# An antibody interface with a PRC-barrel protein

The target is a PRC-barrel domain-containing protein from Methanobrevibacter, possibly just one domain of it: MKVKDLLGMKVLDTDAKEVGKVVDADFDSESGQIQKLTISLKKNMISSDEVVVRYDNIKSIGDYVLLDVNIIKG

The starting binder is an antibody Fv: VH: EVQLVESGGGLVQPGGSLRLSCAASGFTLSNKVIHWVRQAPGKGLEWVAVILVDIGKTAYADSVKGRFTISADTSKNTAYLQMNSLRAEDTAVYYCARFQTGGYRQQSYWGQGTLVTVSS VL: DIQMTQSPSSLSASVGDRVTITCRASQDIDDDLAWYQQKPGKAPKLLIYSASTLQSGVPSRFSGSGSGTDFTLTISSLQPEDFATYYCQQEDITSTTFGQGTKVEIK

This is the structural model for those sequences.
Amino acid sequence: MKVKDLLGMKVLDTDAKEVGKVVDADFDSESGQIQKLTISLKKNMISSDEVVVRYDNIKSIGDYVLLDVNIIKG
Amino acid sequence: EVQLVESGGGLVQPGGSLRLSCAASGFTLSNKVIHWVRQAPGKGLEWVAVILVDIGKTAYADSVKGRFTISADTSKNTAYLQMNSLRAEDTAVYYCARFQTGGYRQQSYWGQGTLVTVSS
Amino acid sequence: DIQMTQSPSSLSASVGDRVTITCRASQDIDDDLAWYQQKPGKAPKLLIYSASTLQSGVPSRFSGSGSGTDFTLTISSLQPEDFATYYCQQEDITSTTFGQGTKVEIK
């Protein structure tokens, strides 16, 4: 998987609802491991709301990023 | 090279059943999204169903809910569409498709289609 | 569910013409819209995604615009290979909807 495939990828929560898109990623330069993803939240038309999710809270990455936590309450 | 190949189409009577297969190659179905899209002769594209493979979450168009079931078998790298209680309006070419949407680099993969004819 | 309405249903045009096709969503879909081209007997081909991003290998005469509910596909100078049917698609991982199509025919 290329970094460009990850950037812009849609993110689903534990209920498989779309919560946003990946806009950035933090890597450990020594191990090459992803440490966190920055997610731009859906429905922030006037301001950029971003949430940082640790890699430990990512269940899978494929055609979408699946979280094992719910980052949007309600 | 990514390929999707549909099979299992044919002629079937109203009320009958048919199972379509979508064999994937060049990628594994794990954590992928597979859709079925159909096109009646001379008509437009109609979305039918989706499966988020590893989650197993599915959704269906209202026109097929309760009659069609999408599934996947990752050990065979194949998705399926079980079609029951078929009607004449289900006559169409059925495509399986993989959309990678919302990315800075987007991909859209379609099979060649398989024809299903529902006729007395 | 979201419905996608294309306009016109068909049009006749000559090589070199500027062609405009519109698509309206029944509710706000932000920029989650794709455009496809389909020729008879073939699977659809992705032209534009995220409303305005041109797919790799697609000629620059194709462009997309819009956000929210109103979207436009433009072909700036129609070529012989552009006679086809065009579909808009609402991009959603868990469900998707196509417009009814616009057939572009040679005049």
């Amino acid at each position: 998987m290329k970094v460009k495939d990850l950037l812009g990828m849609k993110v689903l929560d534990t209920d498989a609802k779309e919560v946003g898109k990946v806009v950035d990623a933090d890597f450990d330069s020594e191990s090459g491991q992803i440490q966190k993803l920055t997610i731009s939240l859906k429905k922030n038309m006037i301001s950029s709301d971003e949430v940082v999710v640790r890699y430990d809270n990512i269940k899978s990455i494929g055609d979408y990023v699946l979280l094992d936590v719910n980052i949007i309450k309600g | 090279e990514v390929q999707l190949v549909e099979s299992g189409g044919g002629l079937v009577q109203p009320g009958g059943s048919l199972r379509l297969s979508c064999a994937a190659s060049g990628f594994t179905l794990s954590n992928k999204v597979i859709h079925w899209v159909r096109q009646a002769p001379g008509k437009g594209l109609e979305w039918v169903a989706v499966i988020l493979v590893d989650i197993g979450k599915t959704a269906y168009a209202d026109s097929v809910k309760g009659r069609f079931t999408i599934s996947a078998d990752t050990s065979k790298n194949t998705a399926y569409l079980q079609m029951n209680s078929l009607r004449a309006e289900d006559t169409a070419v059925y495509y399986c498709a993989r959309f990678q949407t919302g990315g800075y680099r987007q991909q859209s993969y379609w099979g060649q289609g398989t024809l299903v004819t529902v006729s007395s | 569910d979201i419905q996608m309405t294309q306009s016109p249903s068909s049009l006749s045009a000559s090589v070199g013409d500027r062609v405009t096709i519109t698509c309206r969503a029944s509710q706000d879909i932000d920029d989650d819209l794709a455009w496809y081209q389909q020729k008879p007997g073939k699977a659809p081909k992705l032209l534009i995604y995220s409303a305005s991003t041109l797919q790799s290998g697609v000629p620059s005469r194709f462009s997309g615009s819009g956000s929210g509910t109103d979207f436009t596909l433009t072909i700036s100078s129609l070529q012989p290979e552009d006679f086809a049917t065009y579909y808009c698609q609402q991009e959603d991982i868990t469900s998707t909807t196509f417009g009814q199509g616009t057939k572009v025919e040679i005049k």

Numbering is sequential along each chain. Antibody residues are marked heavy or light, and unmarked residues are the target's. The site includes helical K4 and D5, strand residues such as K10, K21 and S60, and loop residues such as E18, D63 and Y64. Initially, the heavy chain surrounds D63 and Y64, while acidic light-chain residues pair with K10 and K21.

Nothing here is measured in a lab: the structures and outcomes all come from computer prediction.

## Around Y64 and K10

Heavy L52G with light D32A ranks lower than the starting design. Heavy L52 rests against Y64, which glycine hardly reaches, and the alanine gives up light D32's salt bridges to K10 and K21. Either loss could be responsible.

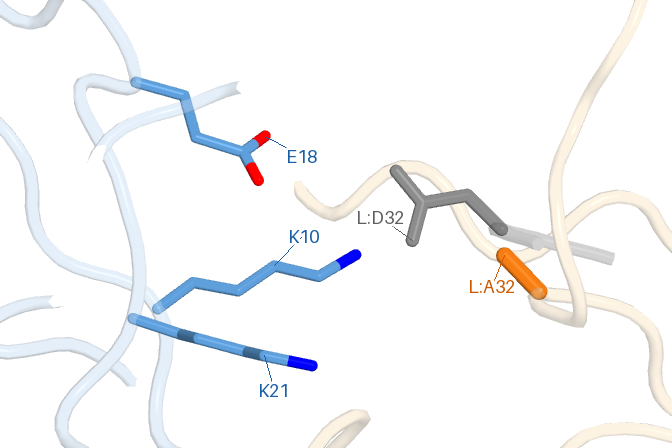
Light D32A is shown near K10, E18 and K21, with the old side chain gray, the new one orange and target residues blue. Here and below, any dashes link polar atoms that lie close in one sampled model; a bond that most other predictions lack is treated as absent in the text.

Heavy D54E with light D92S is predicted to be beneficial. Heavy D54 has no steady contact, whereas the longer glutamate hydrogen-bonds to S60. The serine removes a negative charge beside E18, plausibly easing repulsion. Although heavy I55 loses its packing on Y64 and L66, this mutant becomes the best design so far.

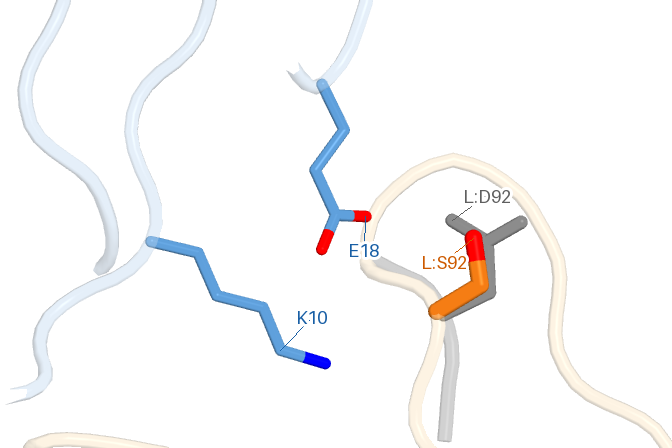
Light D92S is shown with K10 and E18.

## The heavy loops along K4 to M9

Heavy G102A, heavy G103E and light E91T together are predicted to be neutral and are not kept. Heavy 102 still only skims the target, while heavy 103 goes from glancing contact to a backbone hydrogen bond with L7. Light 91 retains its bond to K10, which uses the binder's backbone and so need not depend on the side chain.

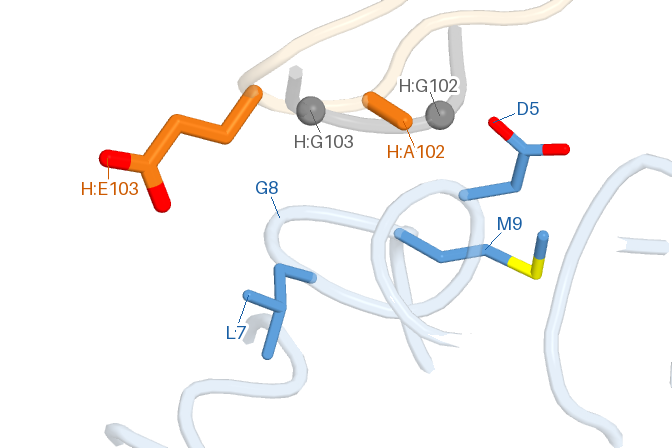
Heavy G103E and heavy G102A are shown with D5, L7, G8 and M9.

Heavy K32S with heavy Y104H ranks level with the best design so far, which stays. The serine gives up packing on D63, and the histidine loses the tyrosine's packing and backbone bond with K4. Those contacts may be dispensable, or offset by new ones such as heavy T101's with D63.

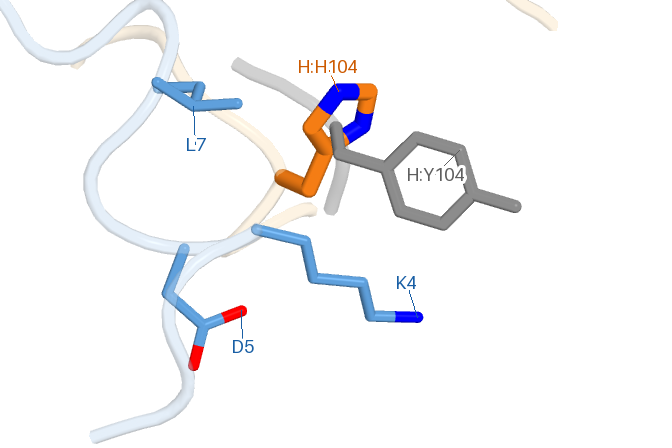
Heavy Y104H is shown with K4, D5 and L7.

Combining heavy G103Q, heavy Y104T and light D28Q is predicted to be harmless, with no gain to carry forward. Glutamine at heavy 103 makes the same backbone bond to L7 that glutamate does. The threonine preserves packing and hydrogen bonding with K4, suggesting that a ring is unnecessary. Light 28 only brushes K43 either way.

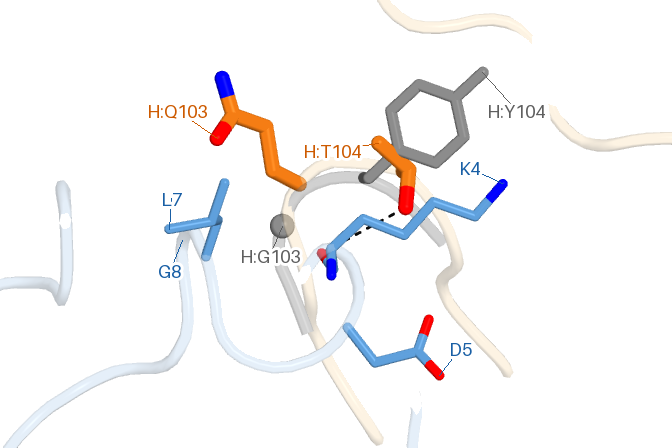
Heavy G103Q and heavy Y104T are shown with K4, D5, L7 and G8.

## From A16 to D63

Heavy L52F with heavy K57R is predicted to be harmful. The phenylalanine keeps Y64 and also reaches L12, while the arginine keeps A16 and adds a hydrogen bond to the D15 backbone. These added contacts do not explain the decline, though the rigid ring may fit less well than leucine.

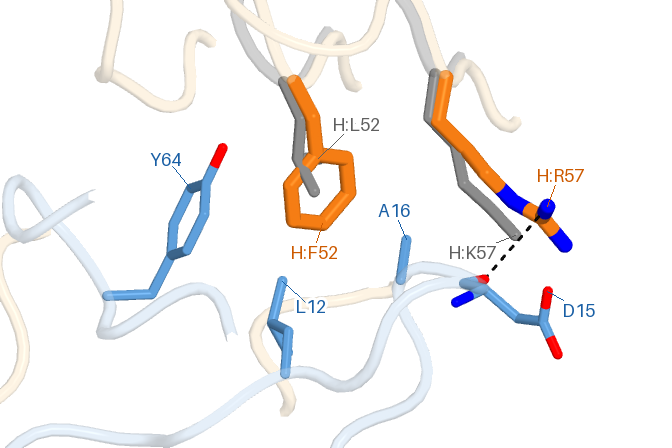
Heavy K57R and heavy L52F are shown with L12, D15, A16 and Y64.

The mutant carrying heavy N31L, Q100E and Y104D ranks higher and becomes the best design so far. The leucine keeps the backbone bond to D63 but loses contacts with I61 and G62. Heavy 100 still only grazes D63, and the aspartate retains little contact with K4. Elsewhere, heavy E54 gains a hydrogen bond to Y64, and heavy T101 packs against K10 and bonds to its backbone. The benefit may therefore be indirect, and no single substitution can claim it.

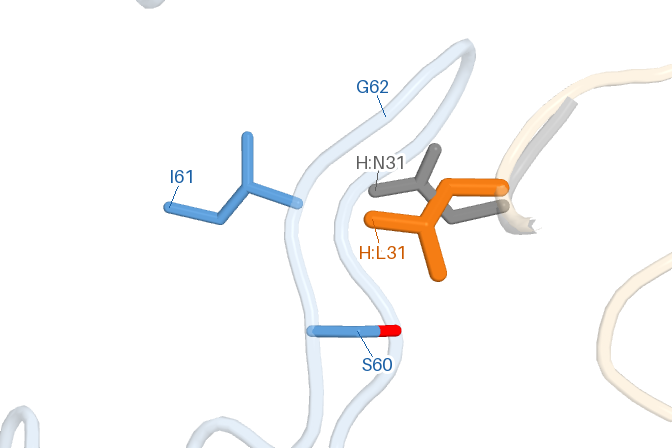
Heavy N31L is shown with S60, I61 and G62.

Heavy L52T, heavy G102N and light D32Q are predicted to be strongly deleterious together. The threonine still meets Y64, and the asparagine now packs against D5. The glutamine trades the K10 salt bridge for a hydrogen bond to E18, so removing a repulsion also costs a charge pair. Heavy V33's backbone bond and heavy R98's packing at D63 vanish too, suggesting a wider disturbance.

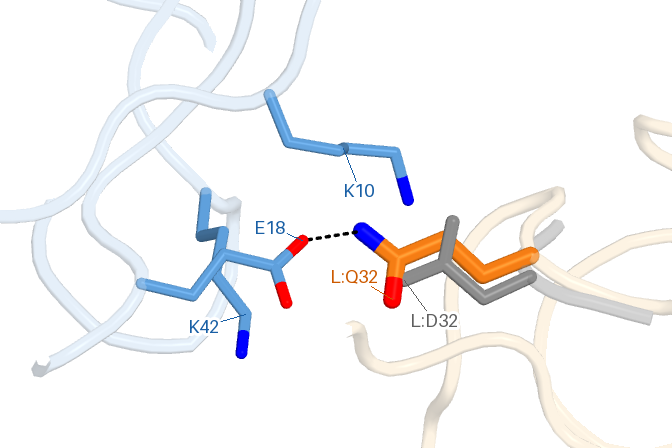
Light D32Q is shown with K10, E18 and K42.

For heavy K32A, heavy K57R and light E91R, the predicted effect is neutral, and none is kept. The alanine largely withdraws from D63, heavy R57 again bonds to the D15 backbone, and light 91 holds its backbone bond to K10 despite the charge reversal. This tolerance of heavy R57 points to phenylalanine as the likelier problem in their earlier pairing.

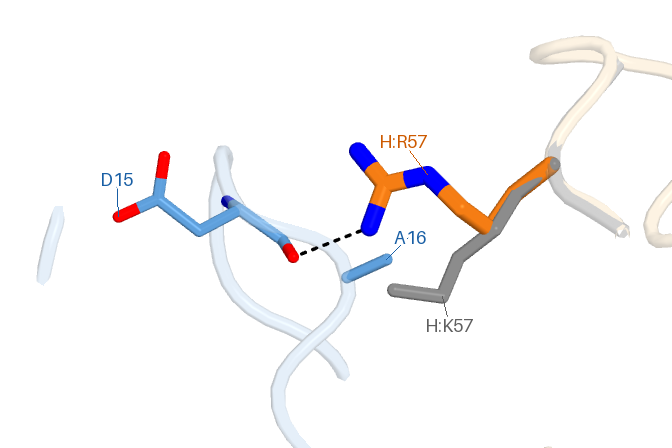
Heavy K57R is shown with D15 and A16.

## The CDR3 loops and their neighbours

Heavy S108T with light T96W ranks far lower. Neither position has a steady target contact before or after, yet heavy E54 loses its bonds to S60 and Y64, and light E91 its bond to K10. Perhaps the bulky tryptophan shifts the loops, though its effect is not isolated.

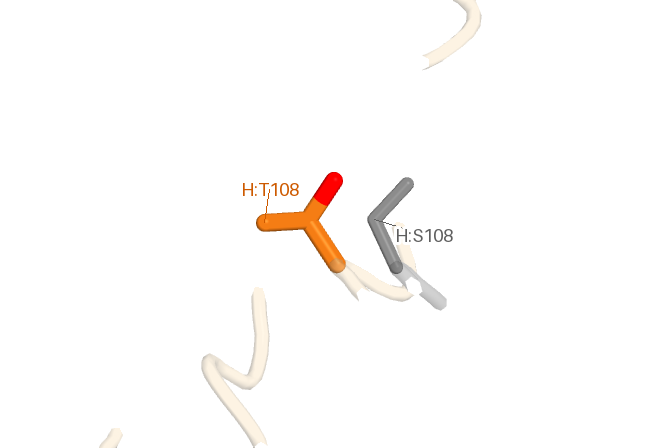
Heavy S108T is shown, with no target residue close enough to draw.

The combination of heavy E54H, heavy R105L and light S92A is predicted to be deleterious. Histidine fails to reproduce the glutamate's hydrogen bonds to S60 and Y64, the clearest local loss. Heavy 105 has no steady contact in either form, and light 92 stays at the fringe of K10 and E18.

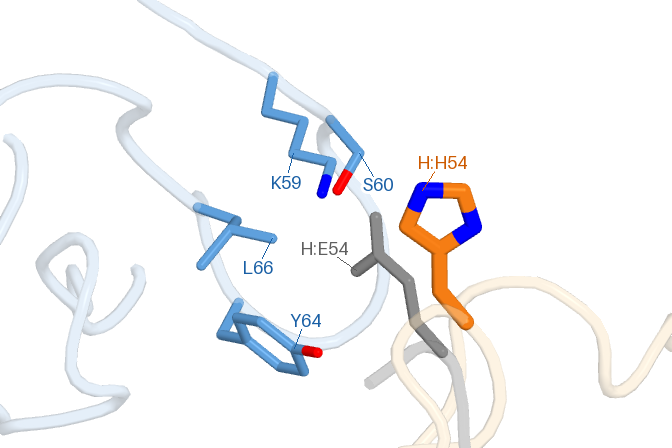
Heavy E54H is shown with K59, S60, Y64 and L66.

Heavy K32A with heavy K57R, now without light E91R, is predicted to be neutral and is not adopted. Packing on D63 again fades, and the arginine exchanges packing on A16 for the D15 backbone bond. Since the outcome is similar with or without light E91R, that charge reversal appears to matter little.

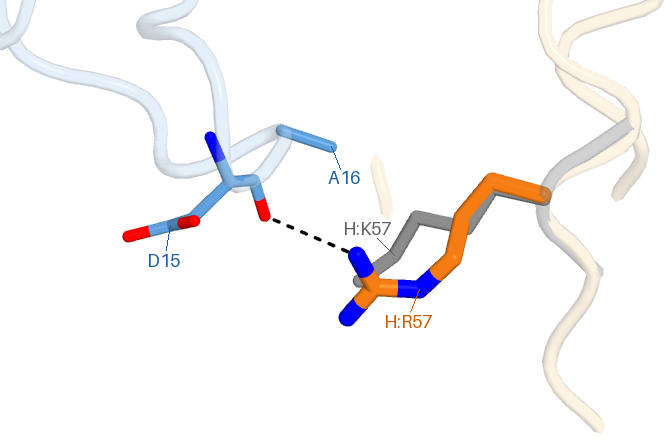
Heavy K57R is shown beside D15 and A16.

## D5, D63 and the surrounding residues

Pairing heavy K32N with heavy R105Y is predicted to be harmful. The asparagine adds a hydrogen bond to the existing packing on D63, and the tyrosine packs against D5 where arginine has no steady contact. However, heavy E54 lets go of Y64 and heavy T101 of K10, which may outweigh those additions.

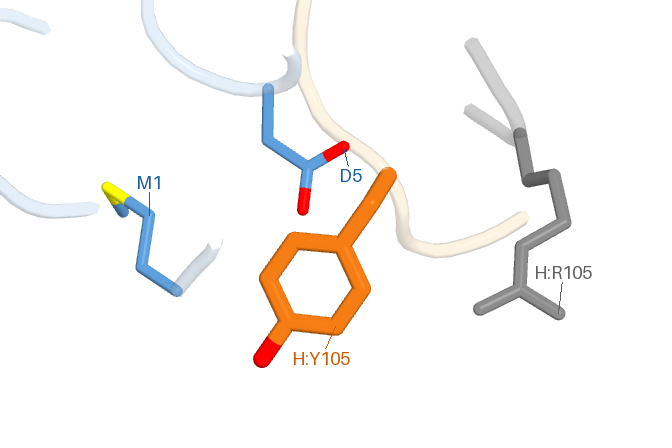
Heavy R105Y is shown with M1 and D5, the old binder laid onto the new pose.

With heavy R98K, heavy G102F and light D32L, the design ranks lower. The lysine keeps the D63 salt bridge but lacks arginine's packing, and the leucine cannot form the K10 salt bridge. The phenylalanine gains packing on D5 and M9, but neighbouring heavy T101 loses its hold on K10 and D63, possibly because the ring displaces the loop.

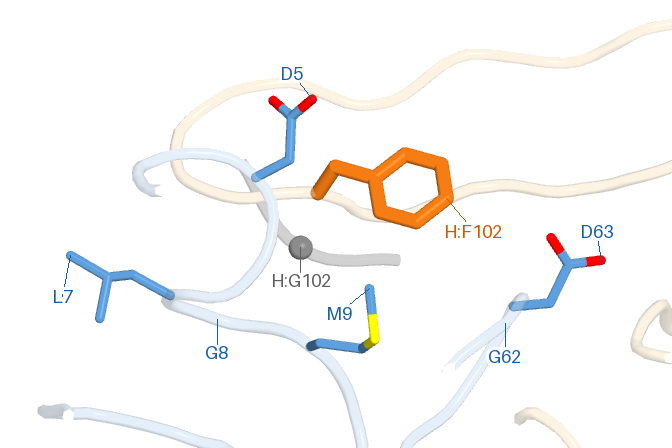
Heavy G102F is shown with D5, L7, G8, M9, G62 and D63.

Heavy L31N with light S92D, restoring both starting residues, is predicted to be deleterious. The asparagine recovers its contacts with I61 and G62, but the aspartate puts negative charge back beside E18, and heavy E54 loses its bond to Y64. Repulsion is a plausible cause, though the reversions are not tested separately.

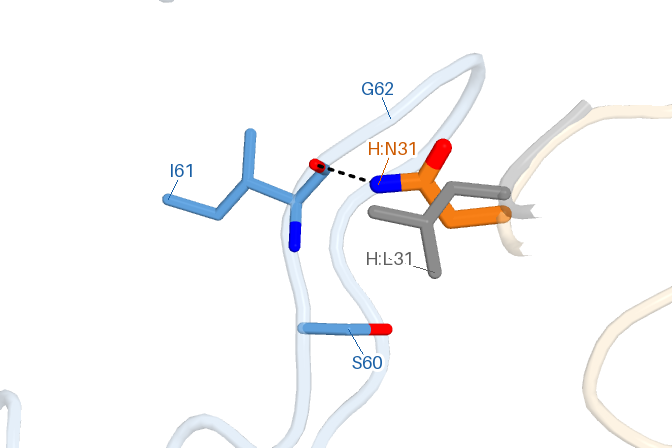
Heavy L31N is shown with S60, I61 and G62.

## The light chain at K10

Light Q55K with light E91R is predicted to be harmless and leaves the best design so far in place. Light 55 makes no steady contact in either form. Light 91 once more keeps its bond to K10, as expected for a contact made through the backbone.

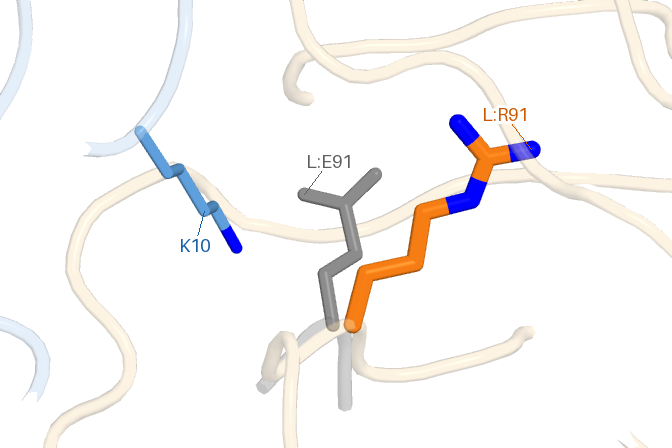
Light E91R is shown with K10.

## Heavy CDR2 at S60 and Y64

Heavy E54V with heavy R105W is predicted to be very harmful. Valine's side chain cannot hydrogen-bond, so the links to S60 and Y64 disappear, and heavy I55's renewed packing on Y64 and L66 evidently does not compensate. The tryptophan, like the arginine, finds no steady contact, though it could act indirectly.

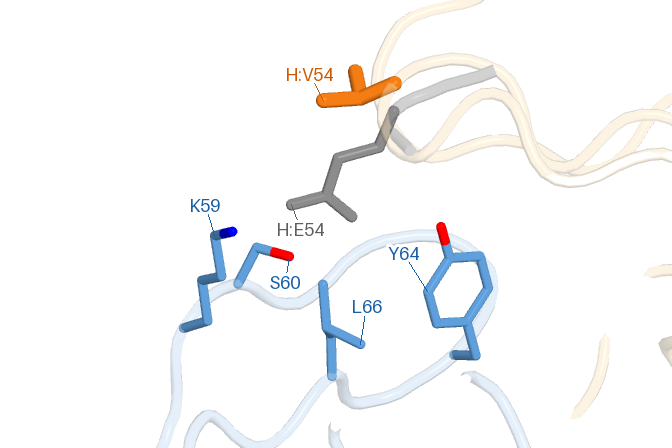
Heavy E54V is shown with K59, S60, Y64 and L66.

The mutant with heavy L52V, E54D and R98T ranks much lower. The valine leaves Y64 for L12 and A16. The shorter aspartate keeps S60 and gains K59 and L66, but loses Y64. The threonine forfeits the D63 salt bridge, and although heavy K32 forms one instead, the backbone bonds from heavy L31 and V33 are lost. This suggests that the arrangement around D63 matters beyond charge pairing.

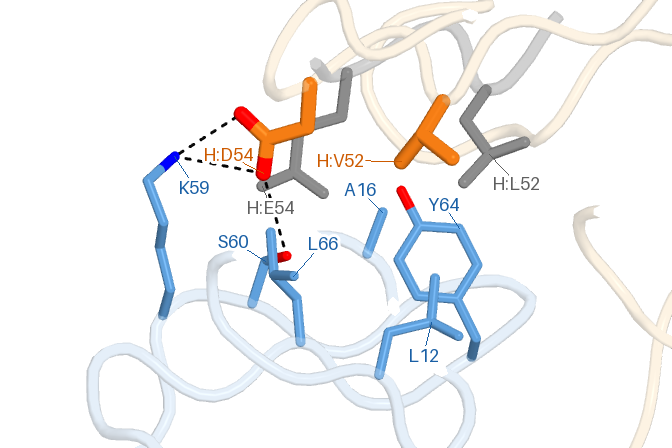
Heavy E54D and heavy L52V are shown with L12, A16, K59, S60, Y64 and L66.

## What this target wants from a binder

The best design overall carries heavy N31L, D54E, Q100E and Y104D, plus light D92S: VH: EVQLVESGGGLVQPGGSLRLSCAASGFTLSLKVIHWVRQAPGKGLEWVAVILVEIGKTAYADSVKGRFTISADTSKNTAYLQMNSLRAEDTAVYYCARFETGGDRQQSYWGQGTLVTVSS VL: DIQMTQSPSSLSASVGDRVTITCRASQDIDDDLAWYQQKPGKAPKLLIYSASTLQSGVPSRFSGSGSGTDFTLTISSLQPEDFATYYCQQESITSTTFGQGTKVEIK

It ranks far higher than the start, with a moderately confident predicted interface.

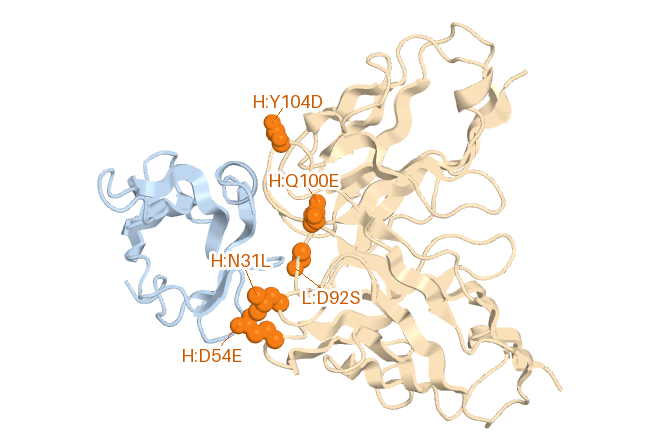
The final complex is shown with the target pale blue, the binder pale orange and side chains that differ from the start as orange spheres.

The predictions favor enclosing D63 with the positively charged heavy R98 and backbone bonds from heavy 31, 33 and 101. At Y64, they favor packing by the aliphatic heavy V33, heavy L52 and light I93, with glutamate at heavy 54 long enough to hydrogen-bond to both S60 and Y64. On the light chain, they favor acidic D31 and D32 opposite K21 and K10, and a small, uncharged residue at light 92 near E18.

Heavy 32, 57, 103 and 104 and light 91 tolerate at least some substitutions. The predictions argue against replacing heavy L52, E54, R98 or R105 or light D32, and against large side chains at heavy 102 or light 96. Each of these warnings rests on combined substitutions, so the cost of any one alone remains uncertain.